# Editing a nanobody against a lactococcin 972 family bacteriocin

The target is a lactococcin 972 family bacteriocin from Streptomyces: MKRTAALVTATAVLTLGTGLTTPAFASTAAITTVRYGSTEAQLDNNPGNGAASWIWVWNPVKPAAVDYEDYNGNVHRLYVDAGHAATTQPPVDIWRIRACQYETNGIGYYFCGNWS

The starting nanobody, numbered sequentially along its chain: QVQLVESGGGLVQAGGSLRLACIASGRTFSNYNMAWFRQAPGKEREFVAAILWTEGTAYYGESVKGRFTISRDNAKNTVYLQMNRLKPEDTAVYFCAAQRRSSRRTIGIDDMDFWGQGTQVTVSS

This is the structural model for those sequences.
């Protein structure tokens, strides 16, 4: 599979009676998706499996990475080989990610898009 | 004080060519990776080209590959961007940037240590 992340299904919480809670759509898990070159990456701070956050990265043709930054300013990287996907579950919430693609022309470098 | 100053921007017809220069002062940049980024109105700044300090290895964004050439002249502390077969989509402010060699081997907007003020390139149809 090109992605290991399933579509996040919104969980509705309905309140019977006169009070209405926020619709499930307001509590829908917000998945951040970023792309750069052929790289696609995702962040979910509410993955529903008990983890604090979940990171995913994939590139069909080149080695790639996703950079992810926690709320303390630490930047981390998850690497993936060409044609594969990779995931990690950081023990903290992540406030932004960026997709990176590996390019080699002699010395290899990662080229990254903007943070999102 | 360290400065990067871009020049060579202007108005050009589609299909035309321009050569941008980035002159560095206040320090020698021969051991820095140098890059060009651009920002079109209403869009985020994006990578255009980079030239590594070792052997002049060059990298290009997909949209400019084959049309643009980055080069450097360390004796003049200058980096060039030769822009051929220009398209209206190339209209943007072009920024020169410099990065000290990094152990992470990464080029992106937040990975550059110095920026120029930019030069406008406008490509008319």

Every structure and outcome here is a computed prediction, and none comes from a binding measurement.

## The margins of the interface

Q: What happens when T54I replaces a threonine in the binder's CDR2 with isoleucine?

A: The mutant ranks higher and becomes the baseline, the design on which further edits are made and against which they are judged. Both side chains only graze target Ile107, and binder Tyr59 loses a hydrogen bond to the backbone of target Asn105. These contacts do not explain the gain.

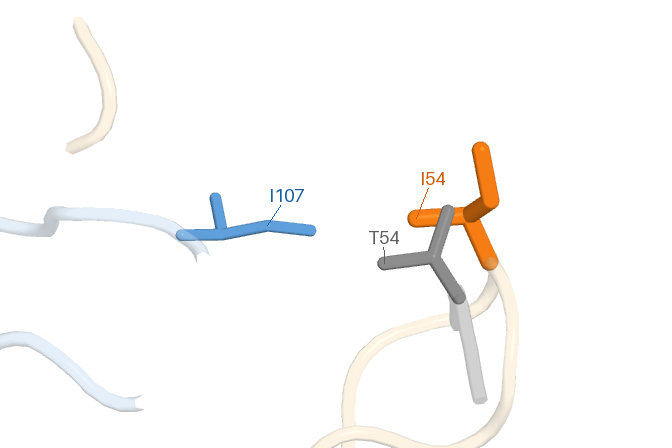
T54I beside target Ile107, with the old side chain in gray, the new one in orange and the target in blue. The close-ups each come from a single predicted structure, whose polar contacts are dashed; the text counts only contacts that most of the models share.

Q: I109P puts proline into CDR3. How does it fare?

A: The modelled interaction gets stronger, and the edit is kept. Binder Ile109 hardly reaches target Asn114, whereas proline rests against target Gly113. Its compact ring may fit well against a residue with no side chain, and may also steady the binder's loop.

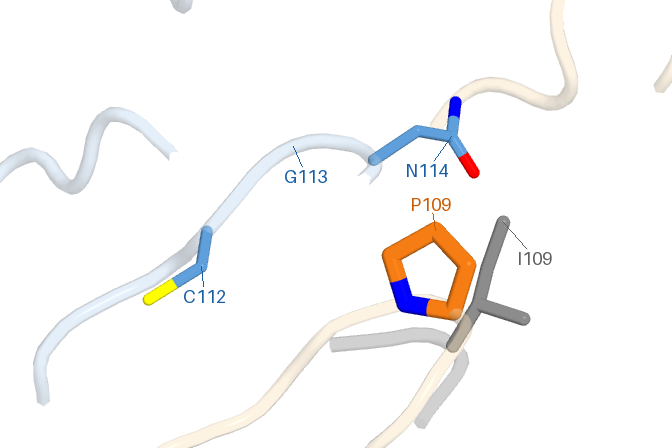
I109P with target Cys112, Gly113 and Asn114.

## CDR3 along the target's strand

Q: What does tryptophan do in place of a CDR3 threonine, in T106W?

A: It is expected to hurt badly, so the baseline stands. Binder Thr106 hydrogen-bonds to target Arg77, while tryptophan lies against target Arg77 and Tyr110 without that bond. The added surface seems a poor trade for the polar contact.

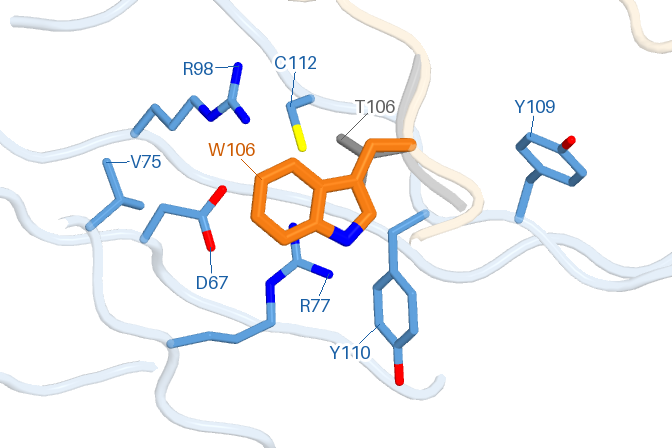
T106W among target residues including Arg77, Arg98 and Tyr110.

Q: P109N exchanges the CDR3 proline for a polar asparagine. Which does the model prefer?

A: Proline stays, as the mutant ranks far lower. Asparagine gains a hydrogen bond to target Asn114 but gives up the packing against target Gly113, and hydrogen bonds elsewhere rearrange. The ring's fit or rigidity probably matters more than the new bond.

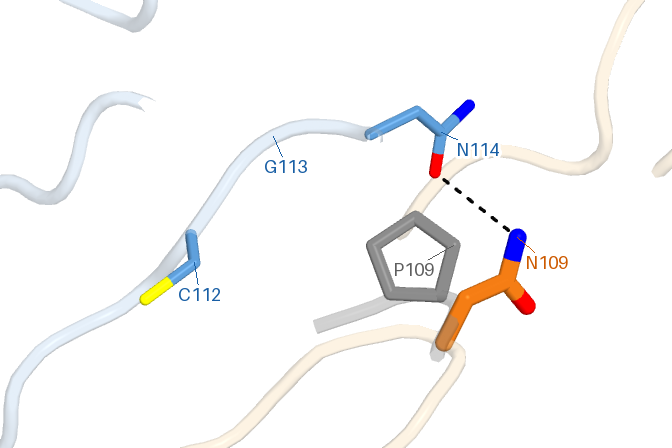
P109N next to target Cys112, Gly113 and Asn114.

Q: How does I107W, a larger hydrophobic residue in CDR3, compare with the baseline?

A: By the model, this mutant is far less likely to bind. Binder Ile107 nestles against target Tyr109 and Phe111, while its backbone hydrogen-bonds to the backbones of target Tyr110 and Cys112, like a paired strand. With tryptophan the binder cannot be placed reliably, perhaps because the bulk disrupts that pairing.

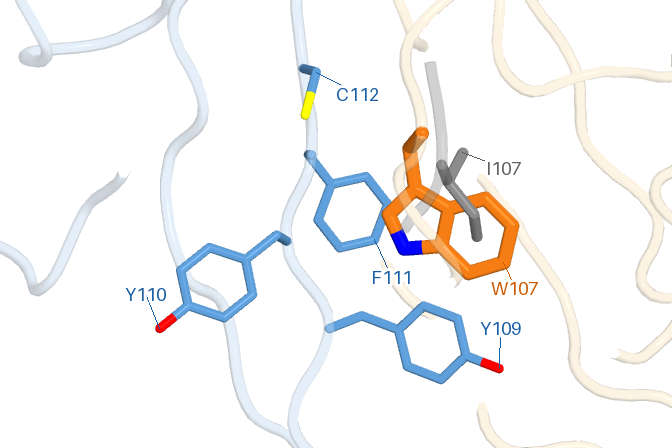
I107W laid onto the baseline's pose, with target Tyr109, Tyr110, Phe111 and Cys112.

## Around the target's aromatic residues

Q: In CDR2, L52Y turns leucine into tyrosine. What follows?

A: The modelled interaction gets much weaker. Binder Leu52 touches target Ile107 and Tyr109, but tyrosine keeps only the latter. Binder Tyr59 also loses its hydrogen bond to the backbone of target Ile107, suggesting that the larger ring unsettles the fit against this loop.

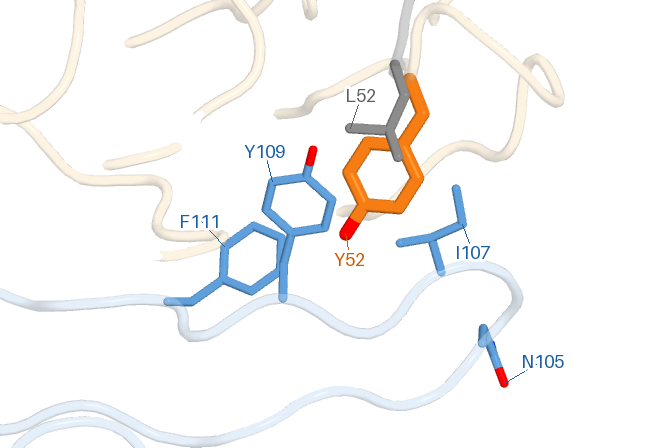
L52Y with target Asn105, Ile107, Tyr109 and Phe111.

Q: T106Y keeps a hydroxyl at this CDR3 position but mounts it on a ring. What is the effect?

A: The mutant ranks lower. Tyrosine leans on target Arg77 without making threonine's hydrogen bond to it. Its hydroxyl sits much farther from the backbone, presumably out of position.

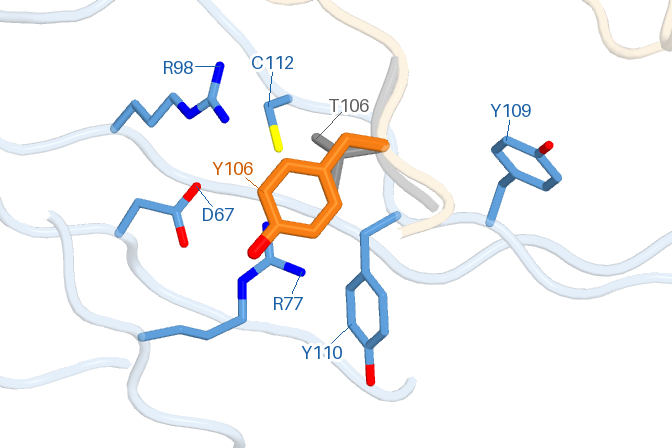
T106Y near target Arg77, Arg98 and Tyr110.

Q: What about tyrosine in place of the CDR3 isoleucine, I107Y?

A: This is expected to be a much weaker binder. No dependable arrangement emerges to replace isoleucine's side-chain packing and backbone pairing. As with tryptophan, an aromatic ring may be a poor shape for the site beside target Tyr109 and Phe111.

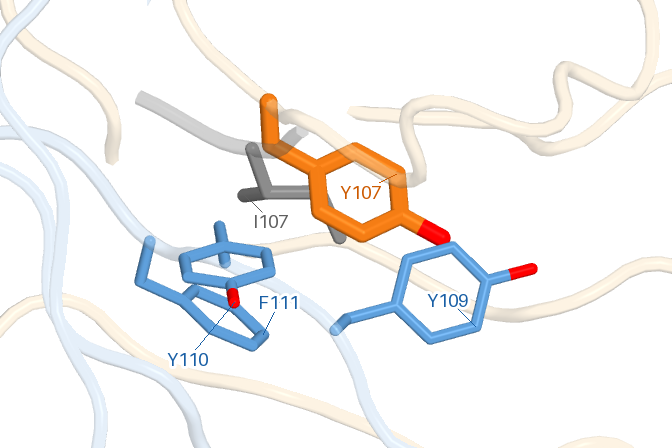
I107Y with target Tyr109, Tyr110 and Phe111.

Q: G108V adds a side chain to CDR3. How does the model respond?

A: It ranks the mutant far lower. Binder Gly108 only brushes target Cys112, yet with valine the model finds no convincing complex. Glycine may be needed for its small size, or for a backbone bend that valine resists.

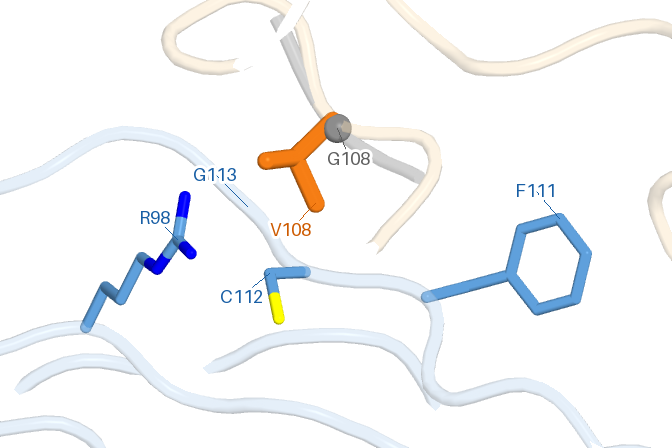
G108V laid onto the baseline's pose, with target Arg98, Phe111, Cys112 and Gly113.

Q: Is T106L, which puts a nonpolar leucine into CDR3, expected to help or hurt?

A: It is expected to hurt. Leucine meets target Tyr110 and Cys112 but has no side-chain group that can hydrogen-bond to target Arg77. Again, new packing does not appear to make up for losing threonine.

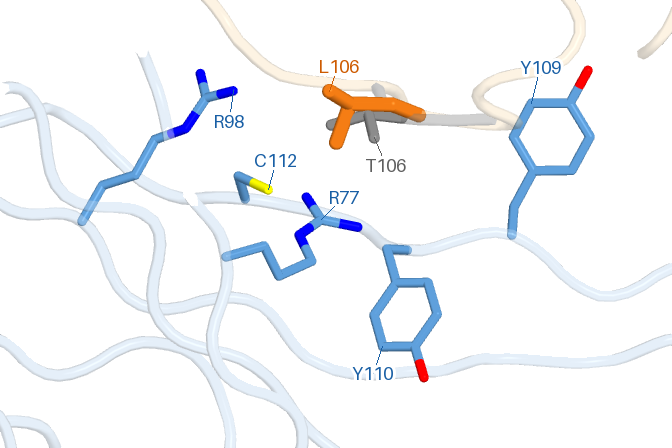
T106L near target Arg77, Tyr110 and Cys112.

Q: I107L swaps the CDR3 isoleucine for its isomer. Where does this mutant rank?

A: It ranks far below the baseline. Leucine retains the packing against target Tyr109 and Phe111 and the backbone bonds to target Tyr110 and Cys112, so the contacts offer no explanation. One possibility is that isoleucine, which branches right next to the backbone, holds this extended segment in a fit that leucine and the aromatics cannot match.

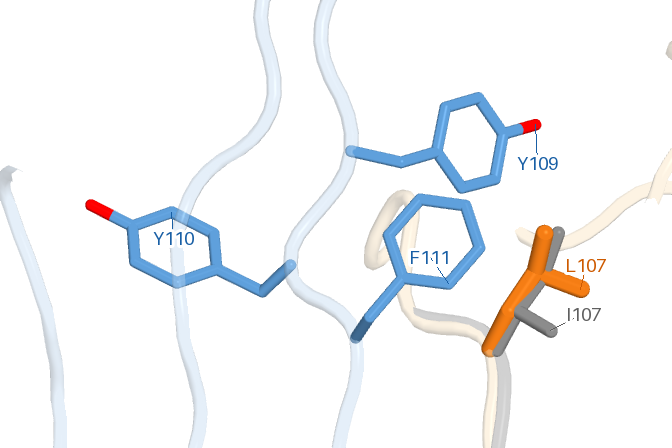
I107L against target Tyr109, Tyr110 and Phe111.

Q: R105L removes a positive charge from CDR3. What does that do?

A: The ranking is about the same, and the baseline keeps arginine. Either residue lies against target Tyr109 and pairs its backbone with that of target Tyr110. Neither contact needs a charge, which may be why leucine is tolerated.

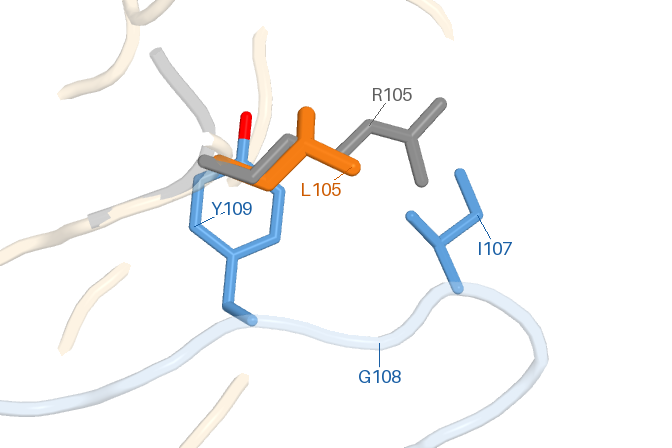
R105L with target Ile107, Gly108 and Tyr109.

Q: What happens when T106G removes this CDR3 side chain altogether?

A: Binding becomes far less likely, by the model. Glycine cannot supply threonine's hydrogen bond to target Arg77, and the binder's placement becomes uncertain. Added flexibility may also loosen the backbone pairing made by binder Arg105 and Ile107 on either side.

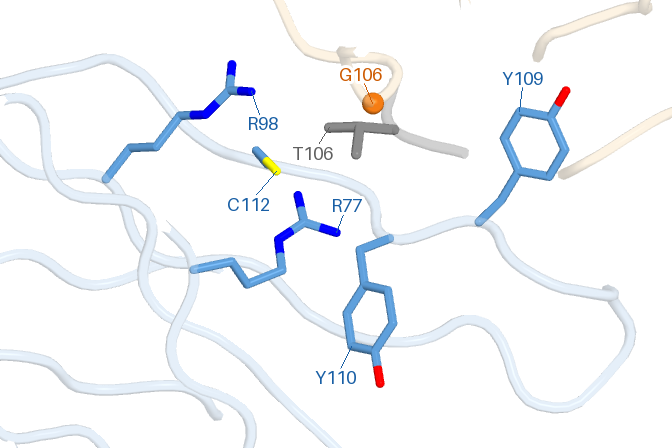
T106G near target Arg77, Tyr110 and Cys112.

Q: A50S adds a hydroxyl to a CDR2 alanine. How does it compare?

A: The mutant is expected to be a much weaker binder. Alanine and serine both make only glancing contact with target Phe111, but the binder shifts, and its Leu52 loses touch with target Ile107. A polar group may be unwelcome beside this hydrophobic patch.

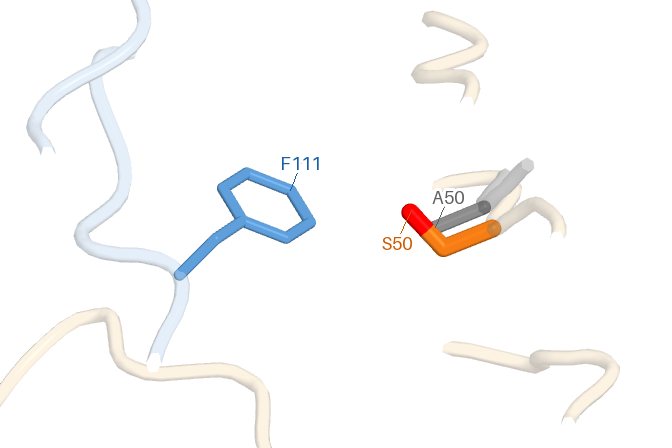
A50S beside target Phe111.

## The target's loops

Q: Y59P replaces a CDR2 tyrosine with proline. What is the outcome?

A: The modelled interaction weakens sharply. Binder Tyr59 spreads over target Glu103, Thr104, Asn105 and Phe111, and hydrogen-bonds to the backbone of target Ile107. Proline keeps only the Phe111 contact, most likely because it lacks tyrosine's reach and hydroxyl.

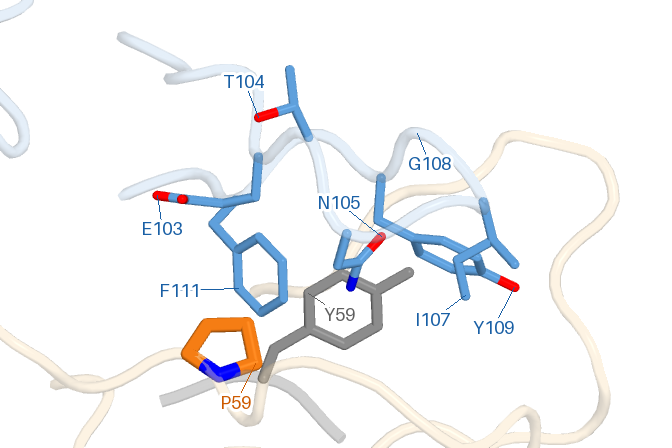
Y59P among target residues including Glu103, Thr104, Asn105, Ile107 and Phe111.

Q: How does the opposite exchange, P109Y, fare in CDR3?

A: It ranks far lower. Proline's packing against target Gly113 gives way to a faint contact with target Asn114. Binder Asp110 gains a salt bridge to target Arg96, but binder Leu52 parts from target Ile107. Together with isoleucine and asparagine, this suggests a preference for proline's compact, constrained shape here.

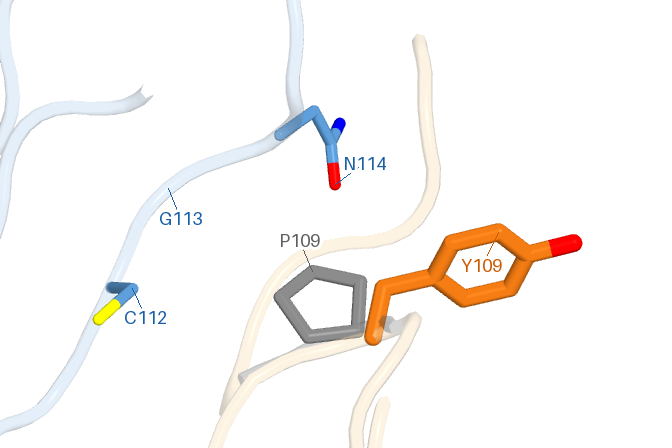
P109Y with target Cys112, Gly113 and Asn114.

Q: T57P puts proline in place of a CDR2 threonine. What does the model make of it?

A: The edit is expected to help, and it joins the baseline. Binder Thr57 rests against target Asn105, and proline keeps that contact while also reaching target Ile107. Its nonpolar ring plausibly suits the isoleucine and may stiffen CDR2.

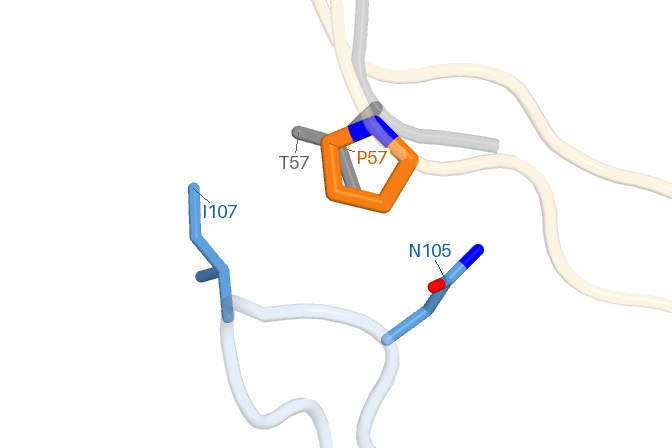
T57P beside target Asn105 and Ile107.

## The whole interface

The best design carries T54I, T57P and I109P. It ranks far higher than the start, and its interface is predicted with confidence.

Its sequence is: QVQLVESGGGLVQAGGSLRLACIASGRTFSNYNMAWFRQAPGKEREFVAAILWIEGPAYYGESVKGRFTISRDNAKNTVYLQMNRLKPEDTAVYFCAAQRRSSRRTIGPDDMDFWGQGTQVTVSS

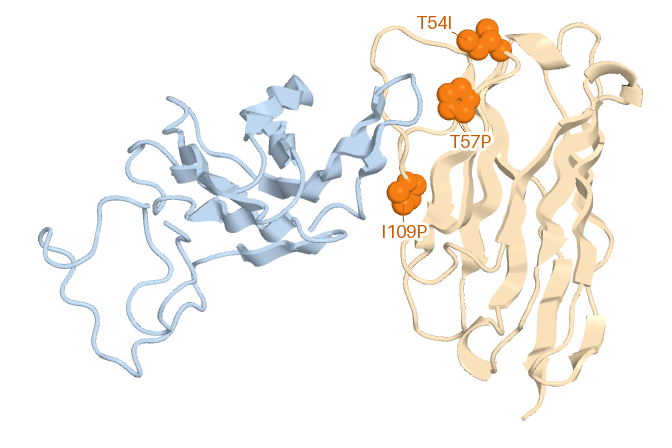
The final complex, with the target in pale blue, the binder in pale orange and the side chains changed from the start as orange spheres.

The predictions favor a CDR3 that pairs its backbone with the target's strand at Tyr110 and Cys112. On the binder, that means threonine at 106 to hydrogen-bond with target Arg77, isoleucine at 107 against target Tyr109 and Phe111, glycine at 108, and proline at 109 against target Gly113. Binder position 105 accepts arginine or leucine.

In CDR2, they favor a small, nonpolar Ala50, with Leu52 and Pro57 against target Ile107, and Tyr59 for its broad packing and hydrogen bond. Binder Ile54 is also preferred, for no clear reason.

By the model, the binder edits to avoid are aromatic rings at 52, 106, 107 and 109, serine at 50, valine at 108 and proline at 59. Leucine or glycine at 106 and asparagine at 109 are also disfavored, as is even the conservative change to leucine at 107.